Nanobody design against a DUF4240 domain-containing protein

The target is a DUF4240 domain-containing protein from Gemmataceae.

Target sequence, possibly one domain of the protein: MVNDDDVRVEFDPEREIPEWFWDRIDQGGHDPVRFLEVARQMDRTALAELIRLFDELANLFVHPPFRPPFPTLDAYLEDTGYWVLSQGKDFFHRVWQDPASFWDLKRRDVSVTLAEQSFQGIPDSVWAERFPDEDVPGHRQA

Starting nanobody, numbered sequentially along the chain: QVQLVESGGGLVQAGGSLRLSCAASGSISGANYMGWYRQAPGKQRELVAAIVKGVHLYYADSVKGRFTLSRDNAKNTVYLQMNSLKPEDTAVYYCNVYMRRAYWGQGTQVTVSS

Backbone model:
């Protein structure tokens, strides 16, 4: 099984994350309403790619070394991952290079504040509004 | 499962006011997105106002300054206060909430006579 020990062995952000993803995050400017407007202007194909990639990248954080040695819900780790990605490329790389800092984010934050600042779910909501007869790309049920 | 029920629509003269309510059957405090949309006959559905990530307010330019979005988490209800109504505000108004999937209300008719 790959990635049971360290997800960073198999995933290199410099090679795997296309620059257009960070460009979209940057266009959001740390403002969920601005990011909503960005997503509403994207065509169907671009929006689907954004949704899939954002989810895939957030899911990296449910694996070692970002997963803690104590029980934690995957959903909590994913939510924190979305928030990290929403802060932009430089912040993401700092966390990626220092997995211990990922755990400190949950302990130091007011969890409501992290949720309010995250871009999580914004592209998905635009998809669901614009393409109501289609499932949201790449991600499934609760 | 969340059911959304809109109310408060009706017939009003231009310059008048209406308050729309969207009552949810369960908690919506964790919703990534809560919005009001409207669709007039023969037109595309348009976003009127939204609460993004629970706290960030959006208003379309055509309604800014006239409409006010608010919510009451204890009642699981989202409100749209519509003031200075114009005939061009005539539409069916829909409530939408996104929490892992989209939930839509049935719509409530707003008719503004000149």
């Amino acid at each position: 099984m790959v990635n049971d020990d360290d997800v960073r062995v198999e995933f290199d952000p410099e090679r795997e994350i296309p620059e257009w993803f960070w460009d979209r995050i940057d266009q959001g400017g740390h403002d969920p309403v601005r990011f909503l407007e960005v997503a509403r202007q994207m065509d169907r194909t671009a929006l689907a790619e954004l949704i899939r990639l954002f989810d895939e990248l957030a899911n990296l954080f449910v694996h070692p070394p970002f997963r803690p040695p104590f029980p934690t819900l995957d959903a909590y780790l994913e939510d924190t991952g979305y928030w990290v990605l929403s802060q932009g490329k430089d912040f993401f790389h700092r966390v990626w290079q220092d997995p211990a800092s990922f755990w400190d984010l949950k302990r130091r934050d007011v969890s409501v504040t992290l949720a309010e600042q995250s871009f999580q779910g914004i592209p998905d909501s635009v998809w669901a509004e614009r393409f109501p007869d289609e499932d949201v790309p790449g991600h499934r049920q609760a | 499962q969340v059911q959304l029920v809109e109310s408060g629509g009706g017939l009003v003269q231009a310059g008048g006011s209406l308050r729309l309510s969207c009552a949810a059957s369960g908690s919506i405090s964790g919703a990534n997105y809560m919005g009001w949309y409207r669709q007039a006959p023969g037109k595309q559905r348009e976003l009127v106002a939204a609460i993004v990530k629970g706290v960030h307010l959006y208003y379309a330019d055509s309604v800014k300054g006239r409409f006010t979005l608010s919510r009451d988490n204890a009642k699981n209800t989202v409100y749209l206060q519509m003031n200075s109504l114009k005939p061009e505000d005539t539409a069916v108004y829909y409530c939408n909430v996104y929490m892992r999937r989209a939930y839509w209300g049935q719509g409530t008719q707003v008719t503004v006579s000149s």

All structures and changes in binding described here are computational predictions, and none has been confirmed by measurement.

The first mutant, Val52→Phe in the binder's CDR2, is predicted to bind far worse than the starting sequence. Valine sits against a hydrophobic patch formed by target Pro32, Val33 and Ile122, whereas the phenylalanine mutant cannot be placed reliably on the target. The ring is probably too large for the space.

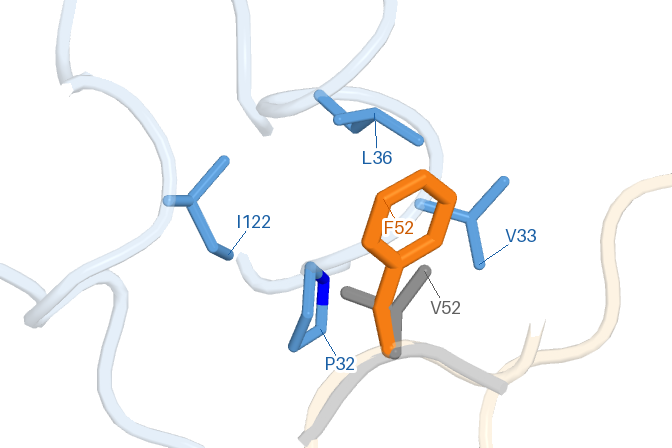
Val52→Phe overlaid on the earlier design's pose near target Pro32, Val33 and Ile122, with the old side chain gray, the new one orange and target residues blue. These views use one predicted model apiece and draw its polar contacts as dashes; a bond that most other predictions lack is treated as absent in the text.

Lys53→Asn, also in CDR2, is predicted to be highly deleterious. The lysine lies against target Pro32, Glu116, Ser118 and Ile122 and hydrogen bonds to the backbone of Gln120. With asparagine no dependable binding mode emerges, perhaps because the side chain is too short to span these residues.

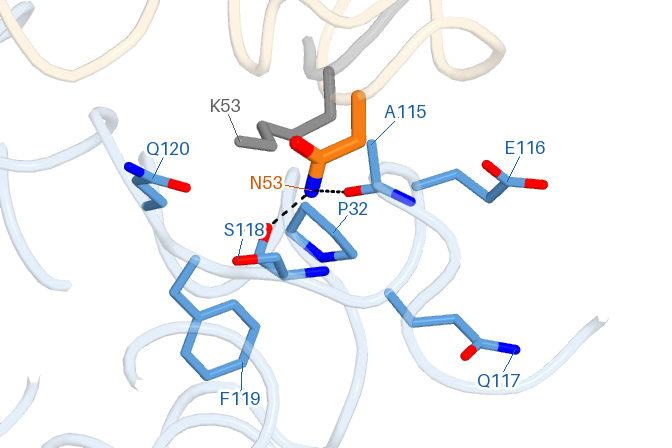
Lys53→Asn with target Pro32 and the stretch from Ala115 to Gln120.

The CDR1 mutant Asn32→Tyr is expected to be a stronger binder. Asparagine touches only target Gly121, while tyrosine keeps that contact and both packs against and hydrogen bonds to Gln120. Glycine leaves the target backbone exposed, which plausibly suits a flat ring. This mutant becomes the parent sequence.

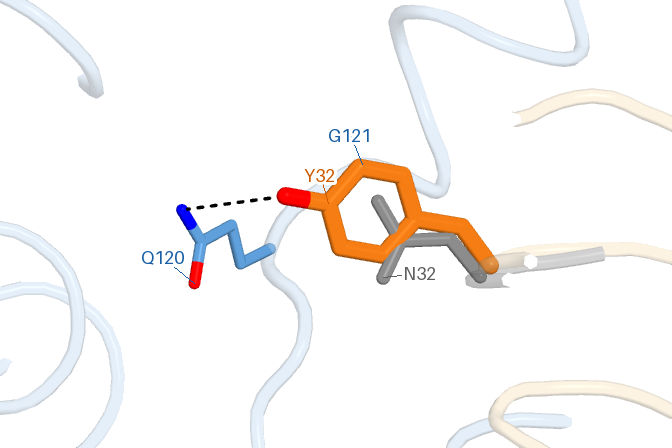
Asn32→Tyr with target Gln120 and Gly121.

Tyr58→Ile, in CDR2, comes out far behind that parent in the prediction. The tyrosine rests on target Val33, and without it the position of the binder becomes uncertain. Isoleucine is hydrophobic too, so the ring's shape or reach may be what is missing.

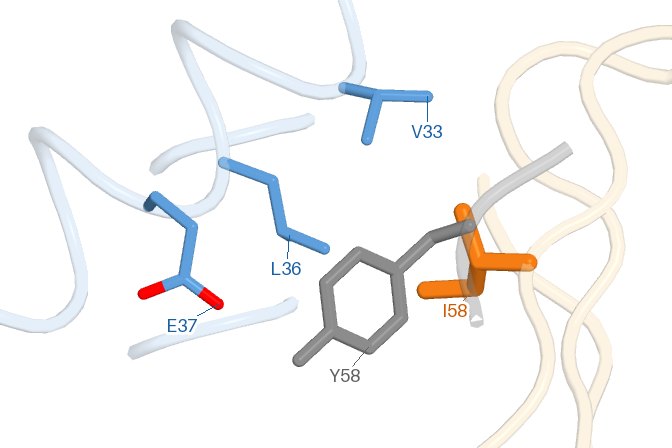
Tyr58→Ile with target Val33, Leu36 and Glu37.

In CDR3, Arg100→Gly is predicted to be very damaging. Arginine only grazes target Ala142, and glycine makes no consistent contact. So small a loss does not explain the result, though glycine may loosen the loop.

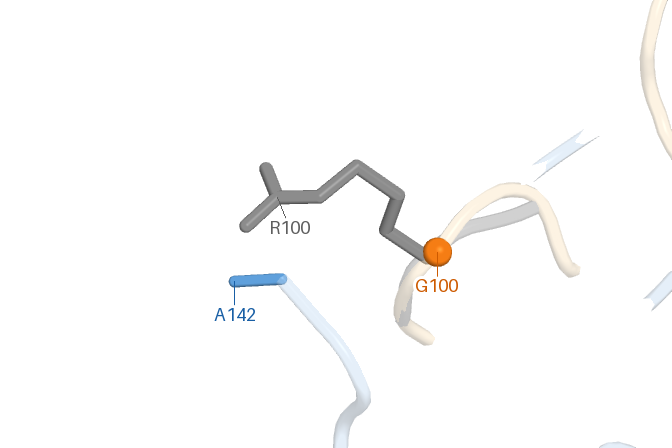
Arg100→Gly with target Ala142.

The Tyr58→Asn mutant is expected to be a much weaker binder. It has no well-defined position on the target, and a short polar amide is presumably a poor substitute for a ring lying on target Val33.

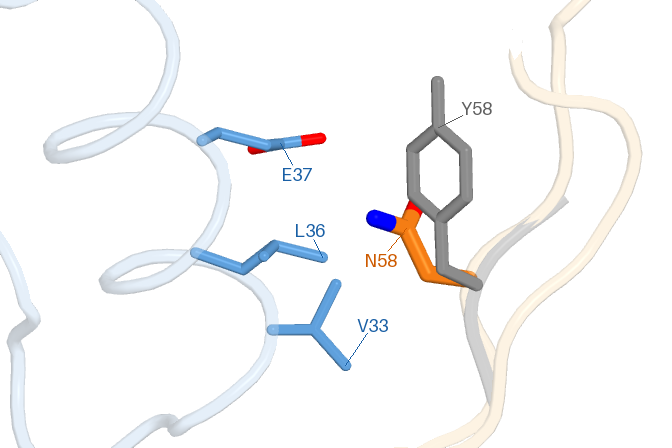
Tyr58→Asn overlaid on the earlier design's pose near target Val33, Leu36 and Glu37.

Leu57→Gly, in CDR2, is predicted to bind far worse. Leucine has only a marginal contact with target Val33, yet the mutant yields no trustworthy complex. The effect may be indirect, with leucine supporting the segment that presents binder His56 and Tyr58.

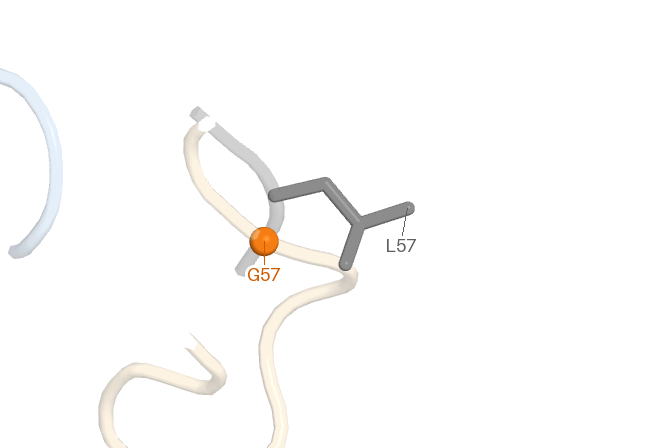
Leu57→Gly, with no target residue near enough to be drawn.

Leu57→Tyr comes out behind in the prediction, by a smaller margin than glycine. Tyrosine just brushes target Val33, as leucine does, so the contacts offer no explanation. Leucine may simply suit the local structure of the binder better than either replacement.

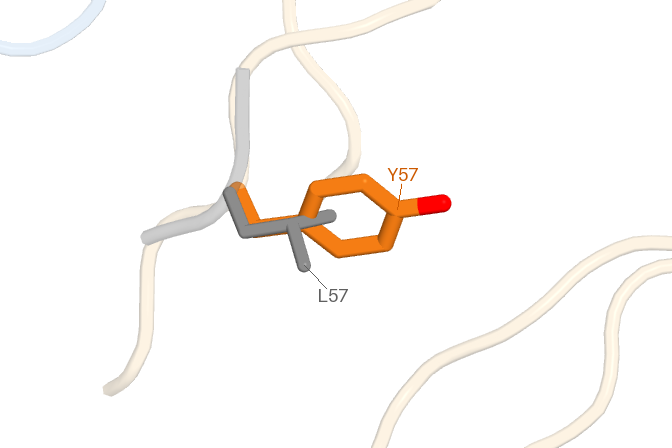
Leu57→Tyr, with no target residue within drawing range.

Val55→Arg, in CDR2, is predicted to be strongly deleterious. Valine packs against target Glu116, and arginine retains that packing while adding a salt bridge to the same residue. The contacts alone would suggest a gain. One possibility is that the ion pair does not repay the cost of desolvating and immobilizing a long, charged side chain.

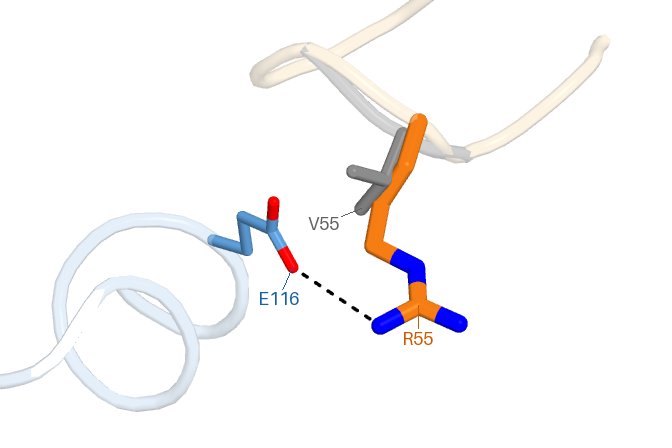
Val55→Arg with target Glu116.

Tyr58→Leu is expected to give a far weaker binder. The tyrosine's packing on target Val33 gives way to an arrangement too uncertain to interpret. As with isoleucine, an aliphatic side chain seems unable to stand in for the ring.

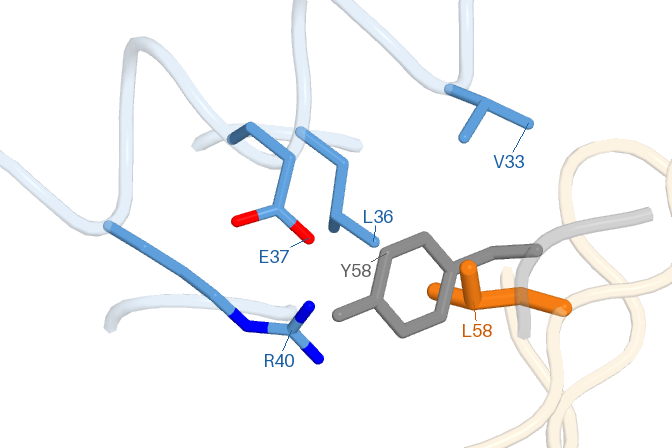
Tyr58→Leu with target Val33, Leu36, Glu37 and Arg40.

Tyr58→Gly is predicted to be severely damaging. It removes the whole side chain that covers target Val33, and the binder again has no reliable placement. Lost packing and a more flexible backbone could both contribute.

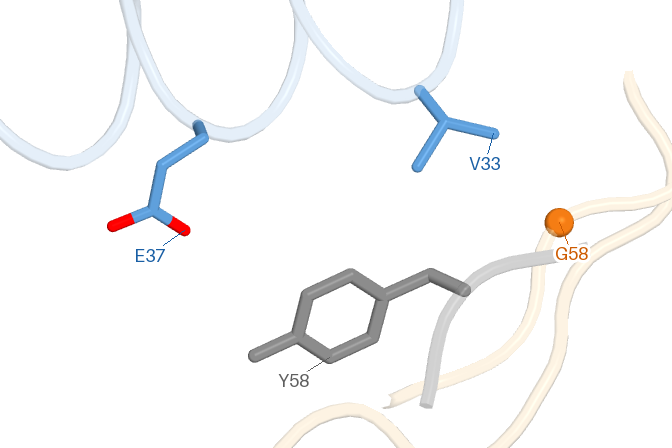
Tyr58→Gly with target Val33 and Glu37.

The CDR1 replacement Tyr33→Leu is predicted to be highly advantageous. Both side chains pack against target Leu36 and Ser125, so the identity of the contacts does not account for the gain. The smaller leucine may fit more comfortably between them and let neighboring residues settle closer. The parent sequence now carries both Tyr32 and Leu33.

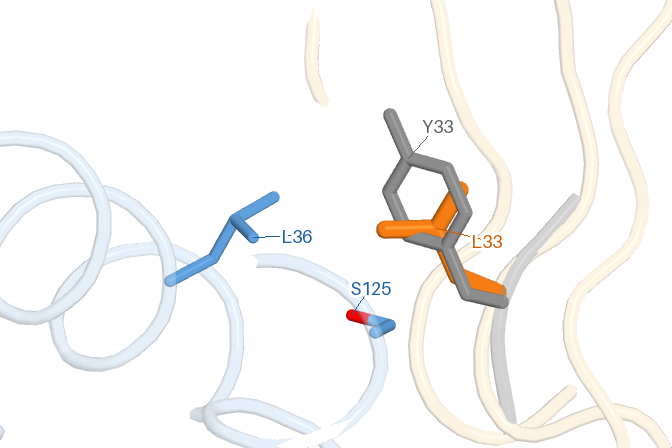
Tyr33→Leu with target Leu36 and Ser125.

On this new parent, Tyr58→Ile is predicted to bind much worse. Tyrosine here reaches target Glu37 as well as Val33, but isoleucine keeps only Val33. Elsewhere, binder Arg45 loses its salt bridge and backbone hydrogen bond to target Glu129, and binder Leu47 leaves target Arg40. Binder Tyr37 gains a hydrogen bond to target Glu129, and binder His56 and Tyr98 pick up target Val33 and Val136 respectively. The pattern suggests that the whole binder shifts when the ring is removed.

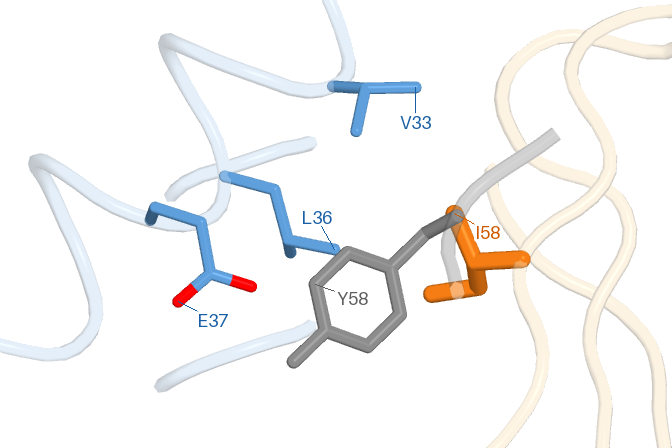
Tyr58→Ile in the Leu33 parent, with target Val33, Leu36 and Glu37.

Tyr98→Asp, in CDR3, comes out far behind in the prediction. Tyrosine lies across target Asp124, Ser125 and Ala128 on a helix, while aspartate contacts only Ser125, albeit with a hydrogen bond. Binder Arg45 and Trp104 also lose their hold on target Glu129. The mutant covers less of the helix, and its negative charge is probably unwelcome near target Asp124 and Glu129.

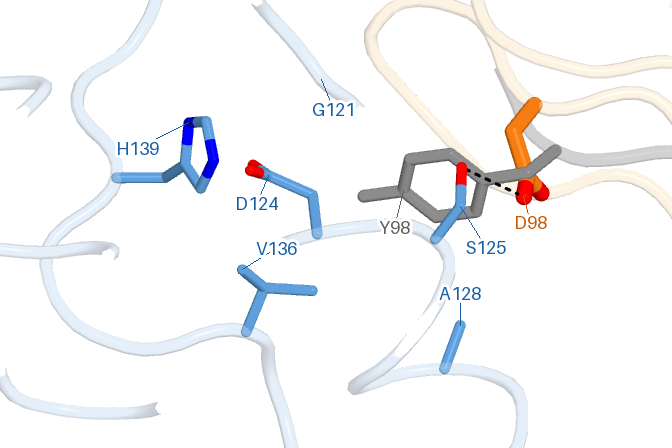
Tyr98→Asp with target Asp124, Ser125 and Ala128 among the surrounding residues.

Tyr58→Leu, made in the current parent, is predicted to be very deleterious. Leucine keeps target Val33 but not Glu37. Although binder Tyr37 gains a hydrogen bond to target Glu129, the Arg45 salt bridge and Trp104 packing with that glutamate disappear, and binder Leu33 loses target Ser125. Once more, the tyrosine appears to steady contacts well beyond its own.

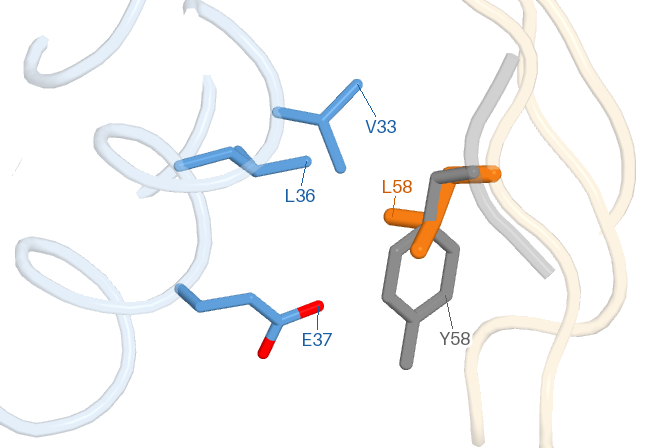
Tyr58→Leu in the Leu33 parent, with target Val33, Leu36 and Glu37.

Lys53→Asn in the same parent is expected to be a much weaker binder. Lysine now hydrogen bonds to the backbones of target Ala115 and Gln120. Asparagine also makes two backbone hydrogen bonds, to target Ala115 and Ser118, but gives up all the packing against Pro32, Glu116, Ser118 and Ile122. Hydrogen bonds alone seem insufficient without lysine's long hydrocarbon stem, and perhaps its charge.

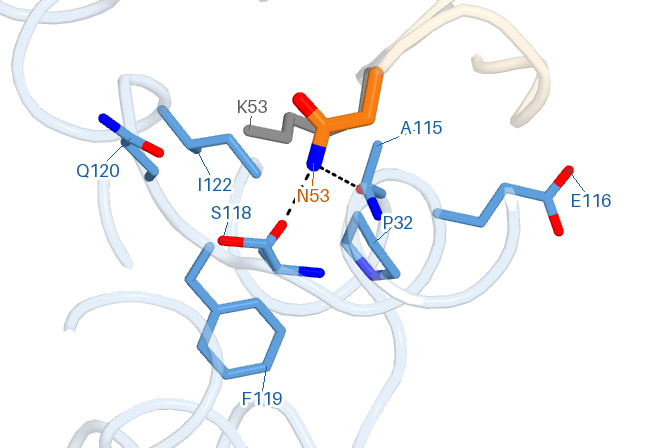
Lys53→Asn in the Leu33 parent, with target Pro32, Ala115, Glu116, Ser118, Gln120 and Ile122.

Lys53→Arg is predicted to be neutral. Arginine preserves lysine's packing and both backbone hydrogen bonds, and adds packing against target Ala115. This supports the idea that the site suits a long side chain with a positive tip. With no clear advantage for arginine, the parent sequence keeps lysine.

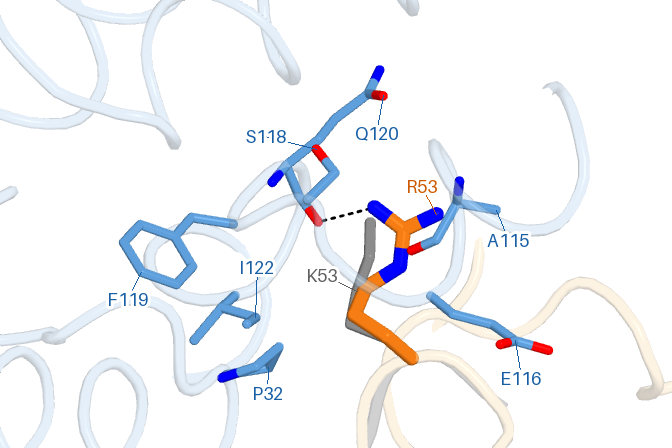
Lys53→Arg with target Pro32, Ala115, Glu116, Ser118, Gln120 and Ile122.

The Tyr98→Ser mutant is predicted to bind worse. Serine touches target Ser125 but no longer Asp124 or Ala128, and binder Arg45 loses its salt bridge with target Glu129. The penalty is milder than for aspartate, consistent with both replacements losing coverage of the helix and only aspartate adding an unfavorable charge.

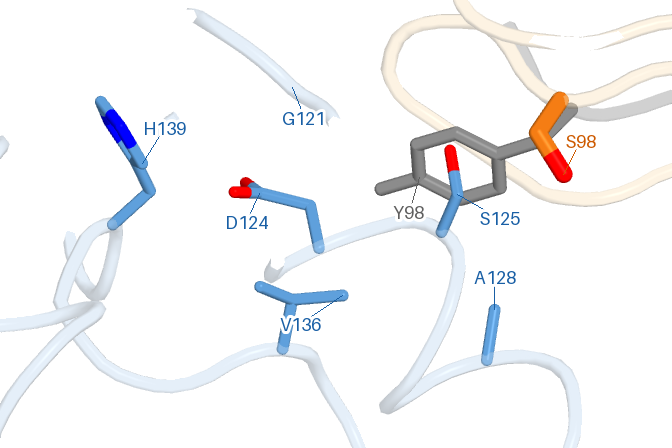
Tyr98→Ser with target Asp124, Ser125 and Ala128 among the surrounding residues.

The best design overall carries just Asn32→Tyr and Tyr33→Leu. It is predicted to bind far better than the starting nanobody, and its interface is modelled with confidence. Binder Tyr32 still packs against target Gln120 and Gly121 in this model, although the hydrogen bond seen earlier is absent.

Final sequence: QVQLVESGGGLVQAGGSLRLSCAASGSISGAYLMGWYRQAPGKQRELVAAIVKGVHLYYADSVKGRFTLSRDNAKNTVYLQMNSLKPEDTAVYYCNVYMRRAYWGQGTQVTVSS

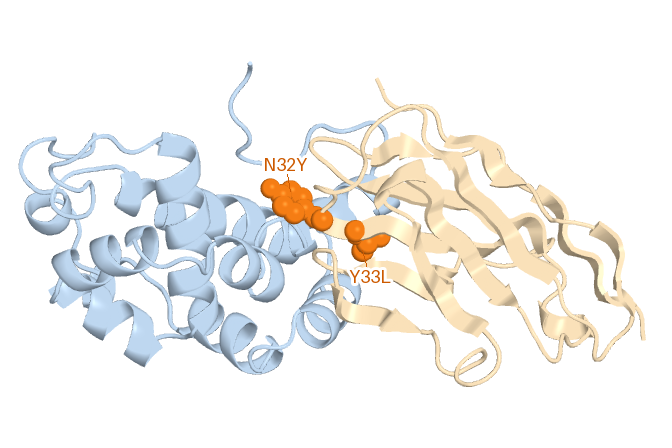
The final complex, with the target pale blue, the binder pale orange and the side chains that differ from the start shown as orange spheres.

For this target, the predictions favor side chains whose size and shape match each patch. In CDR1, they favor tyrosine at binder position 32 over target Gln120 and Gly121, and leucine at 33 against target Leu36 and Ser125. In CDR2, they favor a compact valine at 52 on target Pro32, Val33 and Ile122, lysine or arginine at 53 reaching the target backbone at Ala115 and Gln120, and tyrosine at 58 across target Val33 and Glu37. In CDR3, tyrosine at 98 is preferred for covering target Asp124, Ser125 and Ala128. The rest of the modelled interface is not tested by replacement: binder His56 meets target Pro32 and Glu116, while in the framework Tyr37, Arg45 and Trp104 gather around target Glu129 and Leu47 rests on target Arg40.

The predictions argue against a bulky ring at binder position 52, a short side chain at 53, and smaller non-aromatic residues at 58 or 98, especially an acidic one at 98. They also favor keeping binder Leu57 and Arg100 despite their slight contact with the target, and Val55 rather than arginine. A new salt bridge or hydrogen bond is not by itself a sign of better predicted binding here, particularly when it comes at the expense of packing.